Engineer: The target is the anti-sigma factor antagonist from Solirubrobacterales bacterium: MITILPVSTELSINRSDDDRGVVLALSGELDVVSAPQLEQCLKEVLAQPDARVLLDLNGLRFVDSAGVSVLIKAKKDAEASGRAVVLRRPTEQLHRVFSLLGLADWLVYED

The starting minibinder is: MEKEEIVEYAKKSDDIREILATALILEQGFYELKEAGEDEERAKILFELSDELFEIYNEKAKEQ

Backbone model:
């Protein structure tokens, strides 16, 4: 077996707010190494009582199963408390993956 | 169909890391649905697609 291992483990998370809640813009790679960073950020944001959390994936170049697991867990935790976690601007491939997983309602069609 | 498009994308991909990651994501989705006892038809689709993507990954990995 020959494995191509990416060297990049960097994830940048930039927070802003809009009229419906918090926007987290993700850049780089979301994988087993960087997933804890996002997990911690989401726990802090979801501790606020009234915000929708929008994850903007426009700058995200790569996601593995650890990254997707963090996203799914955040959605489940938010829904259990009456909150929302939604995604914006995934790559076409990631869009297909979420549609197949039955998560198409996460995908917000915005500019 | 999304099923056909994801396979076509994988066959054309130069990034076998992405193919493997996609296969593993779909496989995890299968286990999540199976554990919840929900949506058996989608679970079957996820499993079959992940298996097909693993085959594509293995074929391309032999070329490395």
């Amino acid at each position: 077996m020959i494995t191509i291992l990416p060297v990049s483990t960097e994830l940048s998370i930039n927070r802003s707010d809009d009229d419906r809640g918090v926007v987290l813009a993700l850049s780089g790679e979301l994988d087993v190494v960087s997933a804890p960073q996002l997990e911690q950020c989401l726990k802090e944001v979801l501790a606020q009582p009234d915000a929708r959390v929008l994850l903007d994936l426009n700058g995200l170049r790569f996601v593995d199963s650890a990254g997707v697991s963090v996203l799914i867990k955040a959605k489940k935790d938010a829904e259990a408390s009456g909150r929302a976690v939604v995604l914006r601007r995934p790559t076409e491939q990631l869009h297909r993956v979420f549609s197949l997983l039955g998560l198409a309602d996460w995908l917000v069609y915005e500019d | 169909m999304e099923k056909e498009e994801i396979v076509e994308y994988a066959k054309k991909s130069d990034d076998i890391r992405e193919i493997l990651a996609t296969a593993l994501i779909l496989e995890q989705g299968f286990y999540e649905l199976k554990e919840a006892g929900e949506d058996e038809e989608r679970a079957k689709i996820l499993f079959e697609l992940s298996d097909e993507l693993f085959e594509i990954y293995n074929e391309k990995a032999k070329e490395q």

Analyst: Every structure and effect here is predicted, and none comes from a measurement.

Engineer: The first variant changes the binder's I to V at position 6, L to Y at 20 and L to V at 49. I6 and L49 rest on target L100, while L20 has no lasting contact. Is predicted binding enhanced?

Analyst: Yes, greatly, making this the best design so far and the base for what follows. V6 reaches target Q93, R96 and L100, and binder L26 gains target L101. Y20 stays unengaged, and V49 grazes target L100. Smaller side chains may allow a closer fit, though no mutation is isolated.

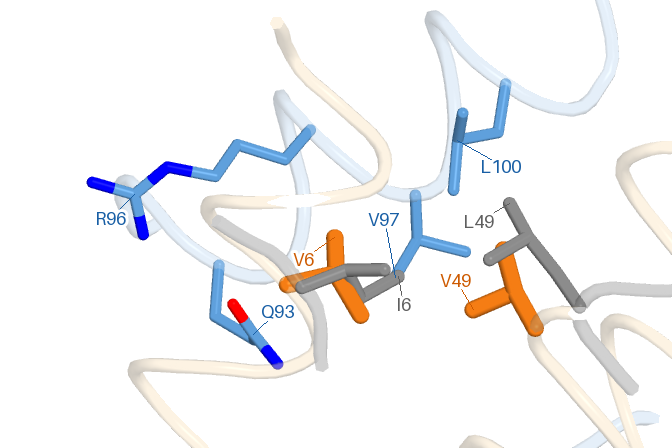
I to V at 6 and L to V at 49 (old side chains gray, new orange) near target Q93, R96 and L100 (blue). Only one of the repeated predictions is pictured each time, with dashes for its possible hydrogen bonds; a bond that most other predictions lack is treated as absent in the text.

Engineer: Take E to F at position 18, Q to L at 28 and L to R at 46. E18 grazes target F62 and Q93, Q28 hydrogen-bonds to target S65 and S69, and L46 meets target L100 and L101. True or false: predicted binding weakens.

Analyst: True, sharply, and no reliable pose emerges. Removing hydrogen bonds or putting charge against leucines could be responsible.

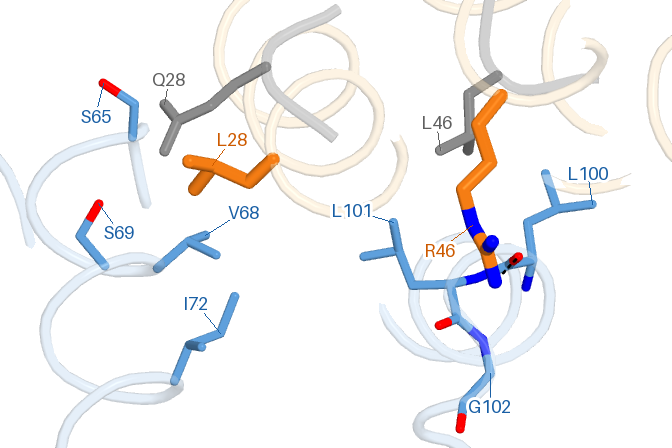
L to R at 46 and Q to L at 28, with target S65, S69, L100 and L101.

Engineer: Tag this as better, worse or tie: E to Q at position 18, L to M at 26 and I to E at 45. L26 contacts target L100 and L101; E18 and I45 only brush the target.

Analyst: A predicted tie, so it is not kept. Q18 meets target F62 and hydrogen-bonds to the target's V63 backbone. M26 covers target V97 and L100, E45 meets target L100, and binder I25 gains target L101. Methionine plausibly preserves leucine's hydrophobic role.

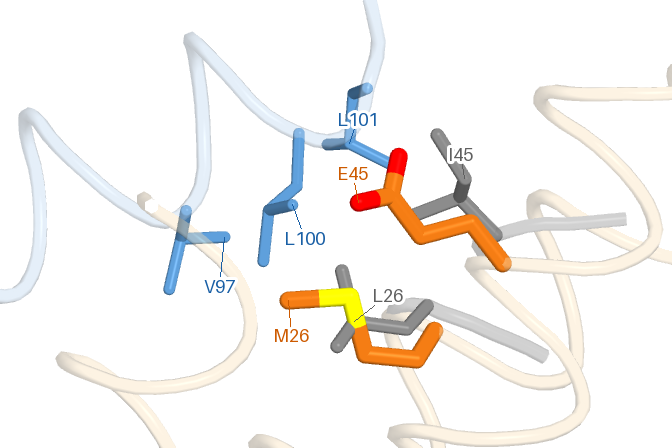
L to M at 26 and I to E at 45, with target V97, L100 and L101.

Engineer: Consider Y to K at position 9, R to Q at 17 and L to T at 26. Y9 touches target Q93, R17 salt-bridges target E29 and lies against target F62, and L26 meets the target's leucine pair. Should I expect a boost?

Analyst: No, expect a steep decline, with the binder's placement uncertain. Glutamine cannot form that salt bridge, and threonine offers less hydrophobic surface; either may matter.

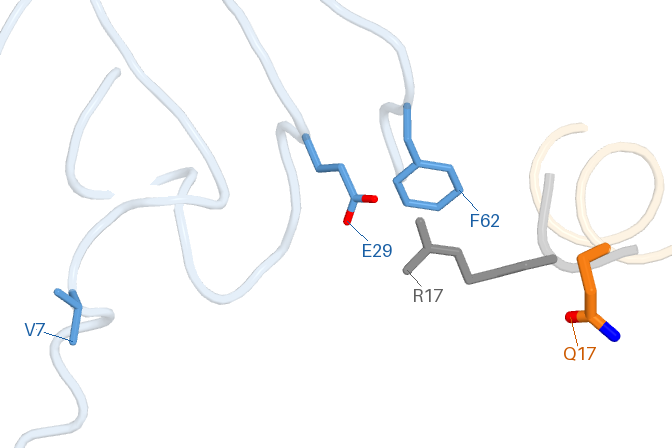
R to Q at 17, with target E29 and F62.

Engineer: Tell me plainly whether this helps or harms: Y to F at position 9, E to D at 18 and R to E at 42. Y9 and E18 adjoin target Q93. R42 hydrogen-bonds to the target's S99 and L100 backbone and contacts its L101 and G102.

Analyst: It harms predicted binding badly. F9 retains target Q93 and D18 grazes target F62, but E42 disengages and binder E2 loses target R96. A likely factor is that glutamate cannot donate hydrogen bonds to backbone carbonyls.

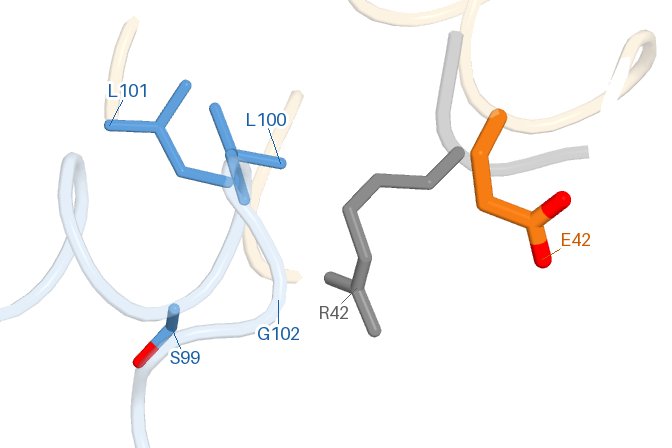
R to E at 42, with target S99 through G102.

Engineer: Classify V to I at position 6, R to K at 17 and R to T at 42 as affinity-enhancing, affinity-reducing or neutral. V6 sits against the target helix bearing R96, while the arginines hold target E29 and the backbone around target L100.

Analyst: Strongly affinity-reducing in the prediction, without a dependable pose. The starting design accommodates I6, so the arginine losses seem likelier causes.

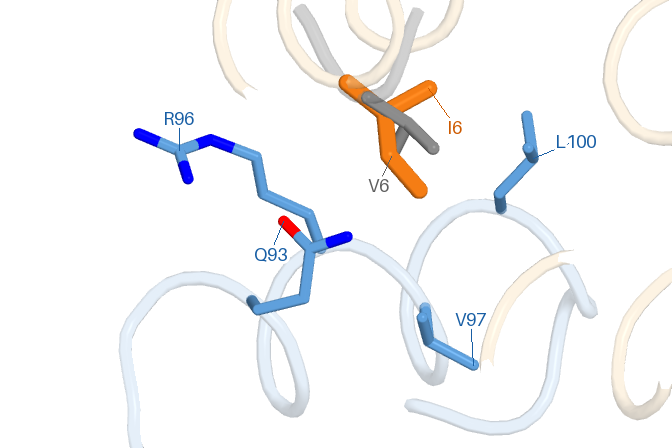
V to I at 6, with target Q93, R96 and L100.

Engineer: Is binding enhanced by E to L at position 2, A to D at 21 and I to L at 25? E2 contacts target R96, S99 and L100; A21, target F62 and D64; and I25, target D64, S65 and V68.

Analyst: No, predicted binding is much diminished. L2 keeps its partners, but D21 retains only target F62, which binder R17 loses. L25 now meets target S65 and L101. Aspartate may be repelled by target D64, and leucine's different branching may fit poorly.

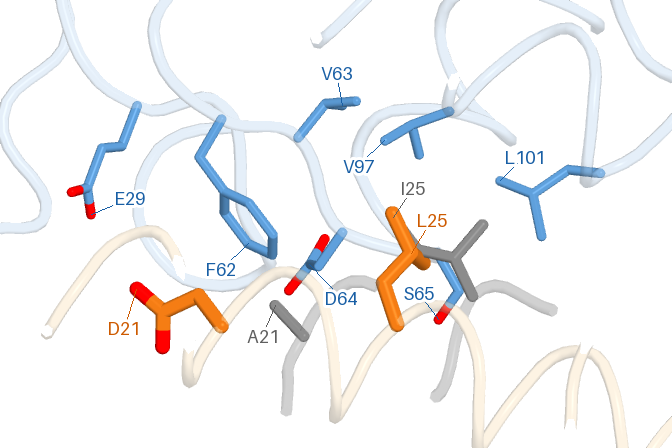
I to L at 25 and A to D at 21, with target F62, D64, S65 and L101.

Engineer: Now V to S at position 6, A to N at 21 and V to T at 49. V6 touches target L100, V49 skims it, and A21 faces target F62 and D64. True or false: this binds less tightly than the best design so far.

Analyst: True, far less tightly as modelled. N21 adds a hydrogen bond to the target's V63 backbone, and T49 still skims target L100. S6 scarcely reaches the target, and binder E2 and E5 lose target R96. Despite gains elsewhere, lost hydrophobic packing and E5's broken salt bridge may dominate.

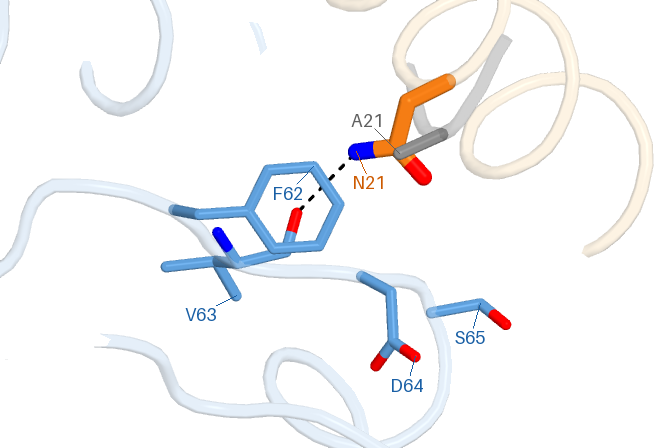
A to N at 21, with target F62, V63 and D64.

Engineer: Better, worse or tie for E to A at position 5, Y to F at 9 and V to R at 49? E5 salt-bridges target R96, Y9 meets target Q93, and V49 borders target L100.

Analyst: Predicted to be far worse, with no trustworthy arrangement. Removing an acid and adding arginine may disfavor the target face carrying the positive R96.

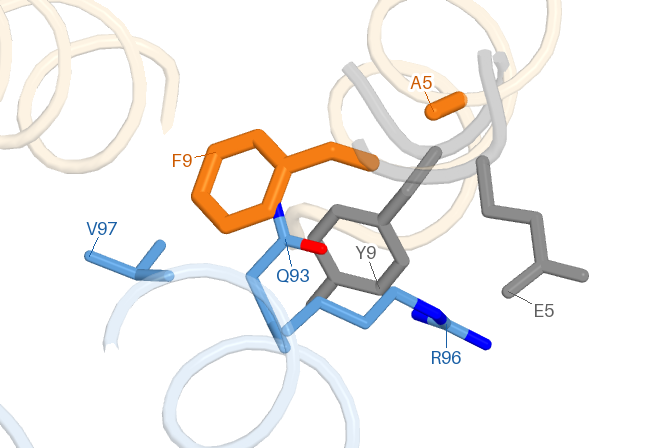
Y to F at 9 and E to A at 5, overlaid on the earlier pose, with target Q93 and R96.

Engineer: Should I expect a boost from K to R at position 3, V to L at 6 and I to V at 45? K3 and I45 graze target L100, while V6 contacts target Q93, R96 and L100.

Analyst: No, expect little change, so it is set aside. R3 and V45 remain peripheral, L6 trades target L100 for V97, and binder E2 loses target R96. Position 6 apparently tolerates a larger aliphatic residue.

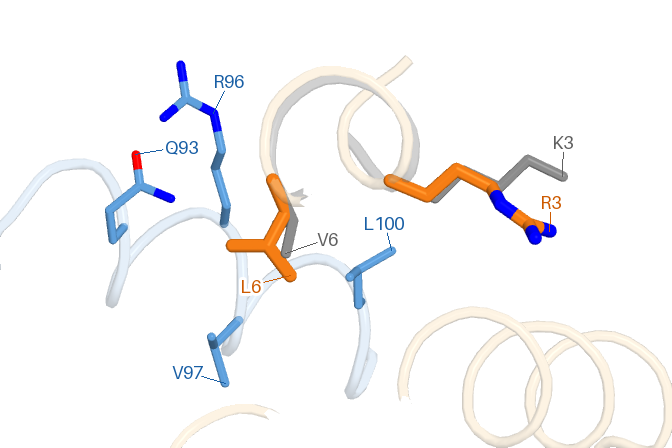
V to L at 6 and K to R at 3, with target R96, V97 and L100.

Engineer: Take E to A at position 5, R to Y at 17 and I to Y at 25. E5 and R17 pair with target R96 and E29, and I25 nestles against target D64, S65 and V68. Help or harm?

Analyst: Substantial predicted harm, and the pose is unresolved. Neither salt bridge can survive, and tyrosine may be too bulky at 25.

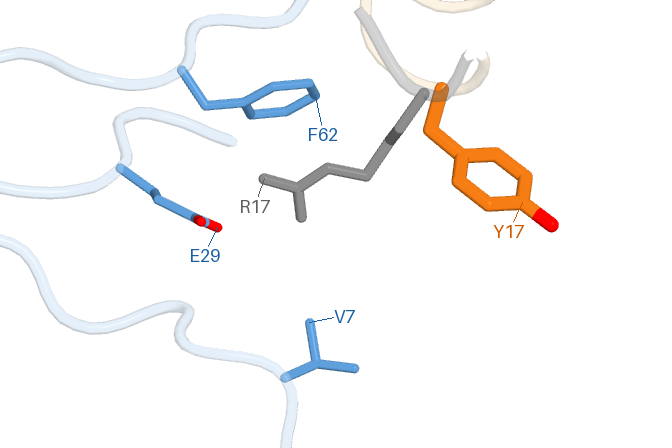
R to Y at 17, overlaid on the earlier pose, with target E29 and F62.

Engineer: How would you classify K to F at position 3, Y to K at 9 and R to K at 17? K3 brushes target L100, Y9 meets target Q93, and R17 holds target E29 and F62.

Analyst: Markedly affinity-reducing, as computed. Yet the replacements keep those contacts. Binder E2 loses target R96, but that also occurs in a tied variant, so the contacts do not explain this.

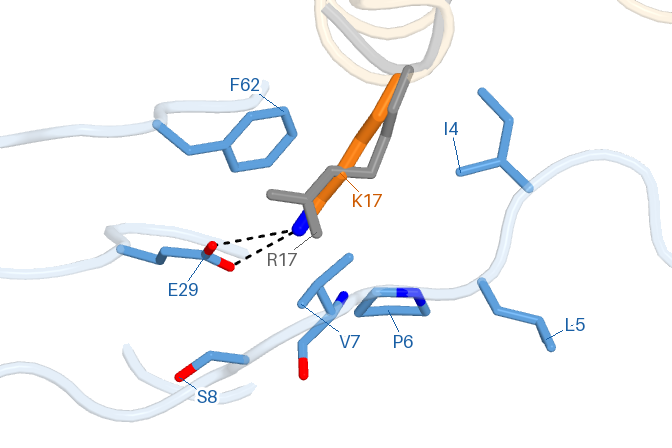
R to K at 17, with target E29 and F62.

Engineer: Is binding enhanced by V to A at position 6, Y to E at 9 and A to G at 21? V6 and Y9 share target Q93, and A21 rests on target F62 and D64.

Analyst: No, predicted binding falls greatly, leaving no clear placement. Trimming side chains probably sacrifices packing, and glycine may destabilize the binder's second helix.

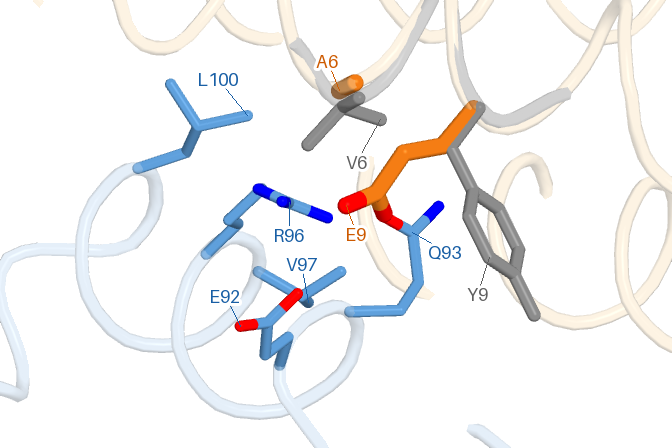
V to A at 6 and Y to E at 9, overlaid on the earlier pose, with target Q93, R96 and L100.

Engineer: Consider R to K at position 17, E to M at 18 and I to N at 25. R17 lies against target F62, E18 grazes it, and I25 reaches target V68. True or false: predicted binding weakens.

Analyst: True, by a wide margin, and the new contacts are uncertain. Polar asparagine may suit target V68 poorly, though losing R17 could also contribute.

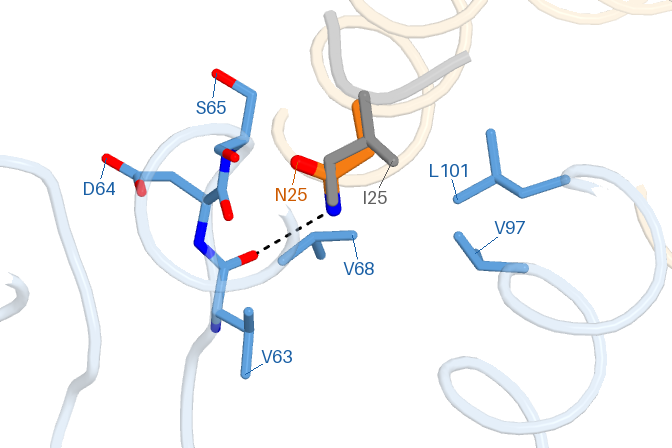
I to N at 25, with target D64, S65 and V68.

Engineer: Tag R to H at position 17, L to M at 24 and L to D at 46. R17 pairs with target E29, L24 skims target S65, and L46 covers target L100 and L101.

Analyst: Far worse in the prediction, with no settled pose. Histidine is shorter than arginine and mostly uncharged, and aspartate probably mismatches the leucines.

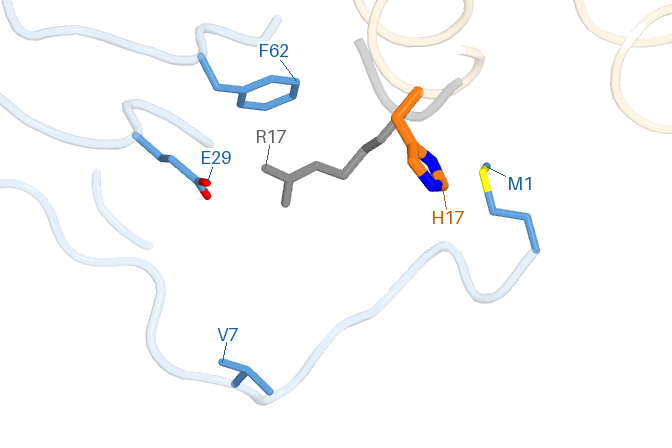
R to H at 17, with target E29 and F62.

Engineer: Should I expect a boost from E to Q at position 2, R to N at 17 and R to M at 42? E2 and R42 contact target S99 and L100, and R17 bridges to target E29.

Analyst: No, expect a large decline, with no credible docking. Losing the arginines' salt bridge and backbone hydrogen bonds is a plausible cause.

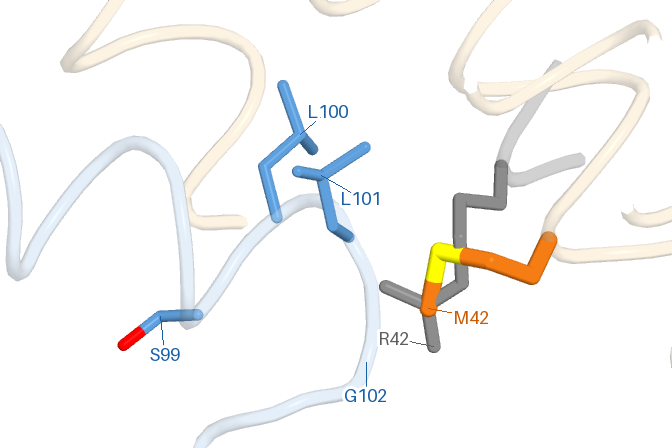
R to M at 42, with target S99 through G102.

Engineer: Do E to T at position 2, L to N at 24 and E to M at 35 help or harm? E2 touches target R96, S99 and L100, L24 grazes target S65, and E35 has no stable partner on the target.

Analyst: They help predicted binding and are kept. N24 hydrogen-bonds to target S65, T2 only brushes the target, and M35 stays unengaged. Target R96 switches its salt bridge from binder E5 to E18, and binder Y9 shifts from target Q93 to R96. The new polar pairings may explain the gain, but no single mutation can be credited.

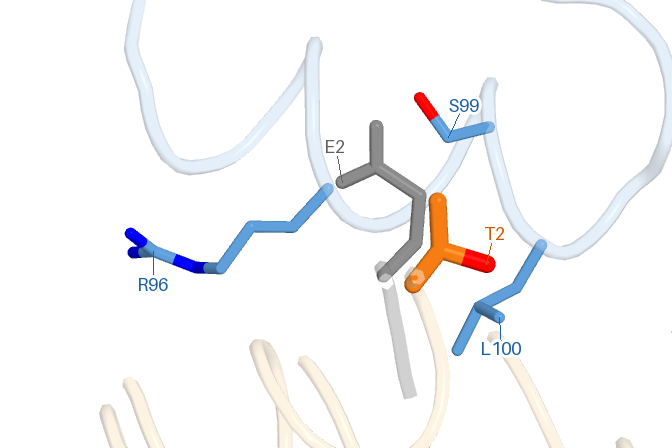
E to T at 2, with target R96, S99 and L100.

Engineer: Which design is best overall?

Analyst: The one carrying V6, Y20 and V49 plus T2, N24 and M35. It has a confidently modelled interface and is predicted to bind far better than the start: MTKEEVVEYAKKSDDIREIYATANILEQGFYELKMAGEDEERAKILFEVSDELFEIYNEKAKEQ

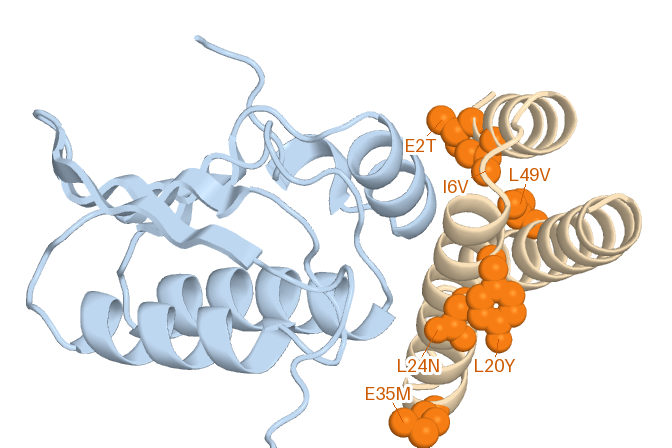
The final complex, with the target pale blue, the binder pale orange and side chains differing from the start as orange spheres.

Engineer: What does this target want from a binder?

Analyst: The predictions favor hydrophobic side chains at binder positions 6, 26, 46 and 49 around target L100, a small alanine at 21 against target F62 and D64, and isoleucine at 25 against target V68 and V97. Around that core, they favor arginine at 17 for target E29 and F62, arginine at 42 for the target's L100 backbone, a hydrogen-bonding residue at 24 for target S65, and tyrosine at 9 with an acid nearby for target R96.

They disfavor variants that replace either arginine, put charge at 46, shrink 6 below valine, or alter 21 or 25. Because the mutations come in groups, each preference remains an inference.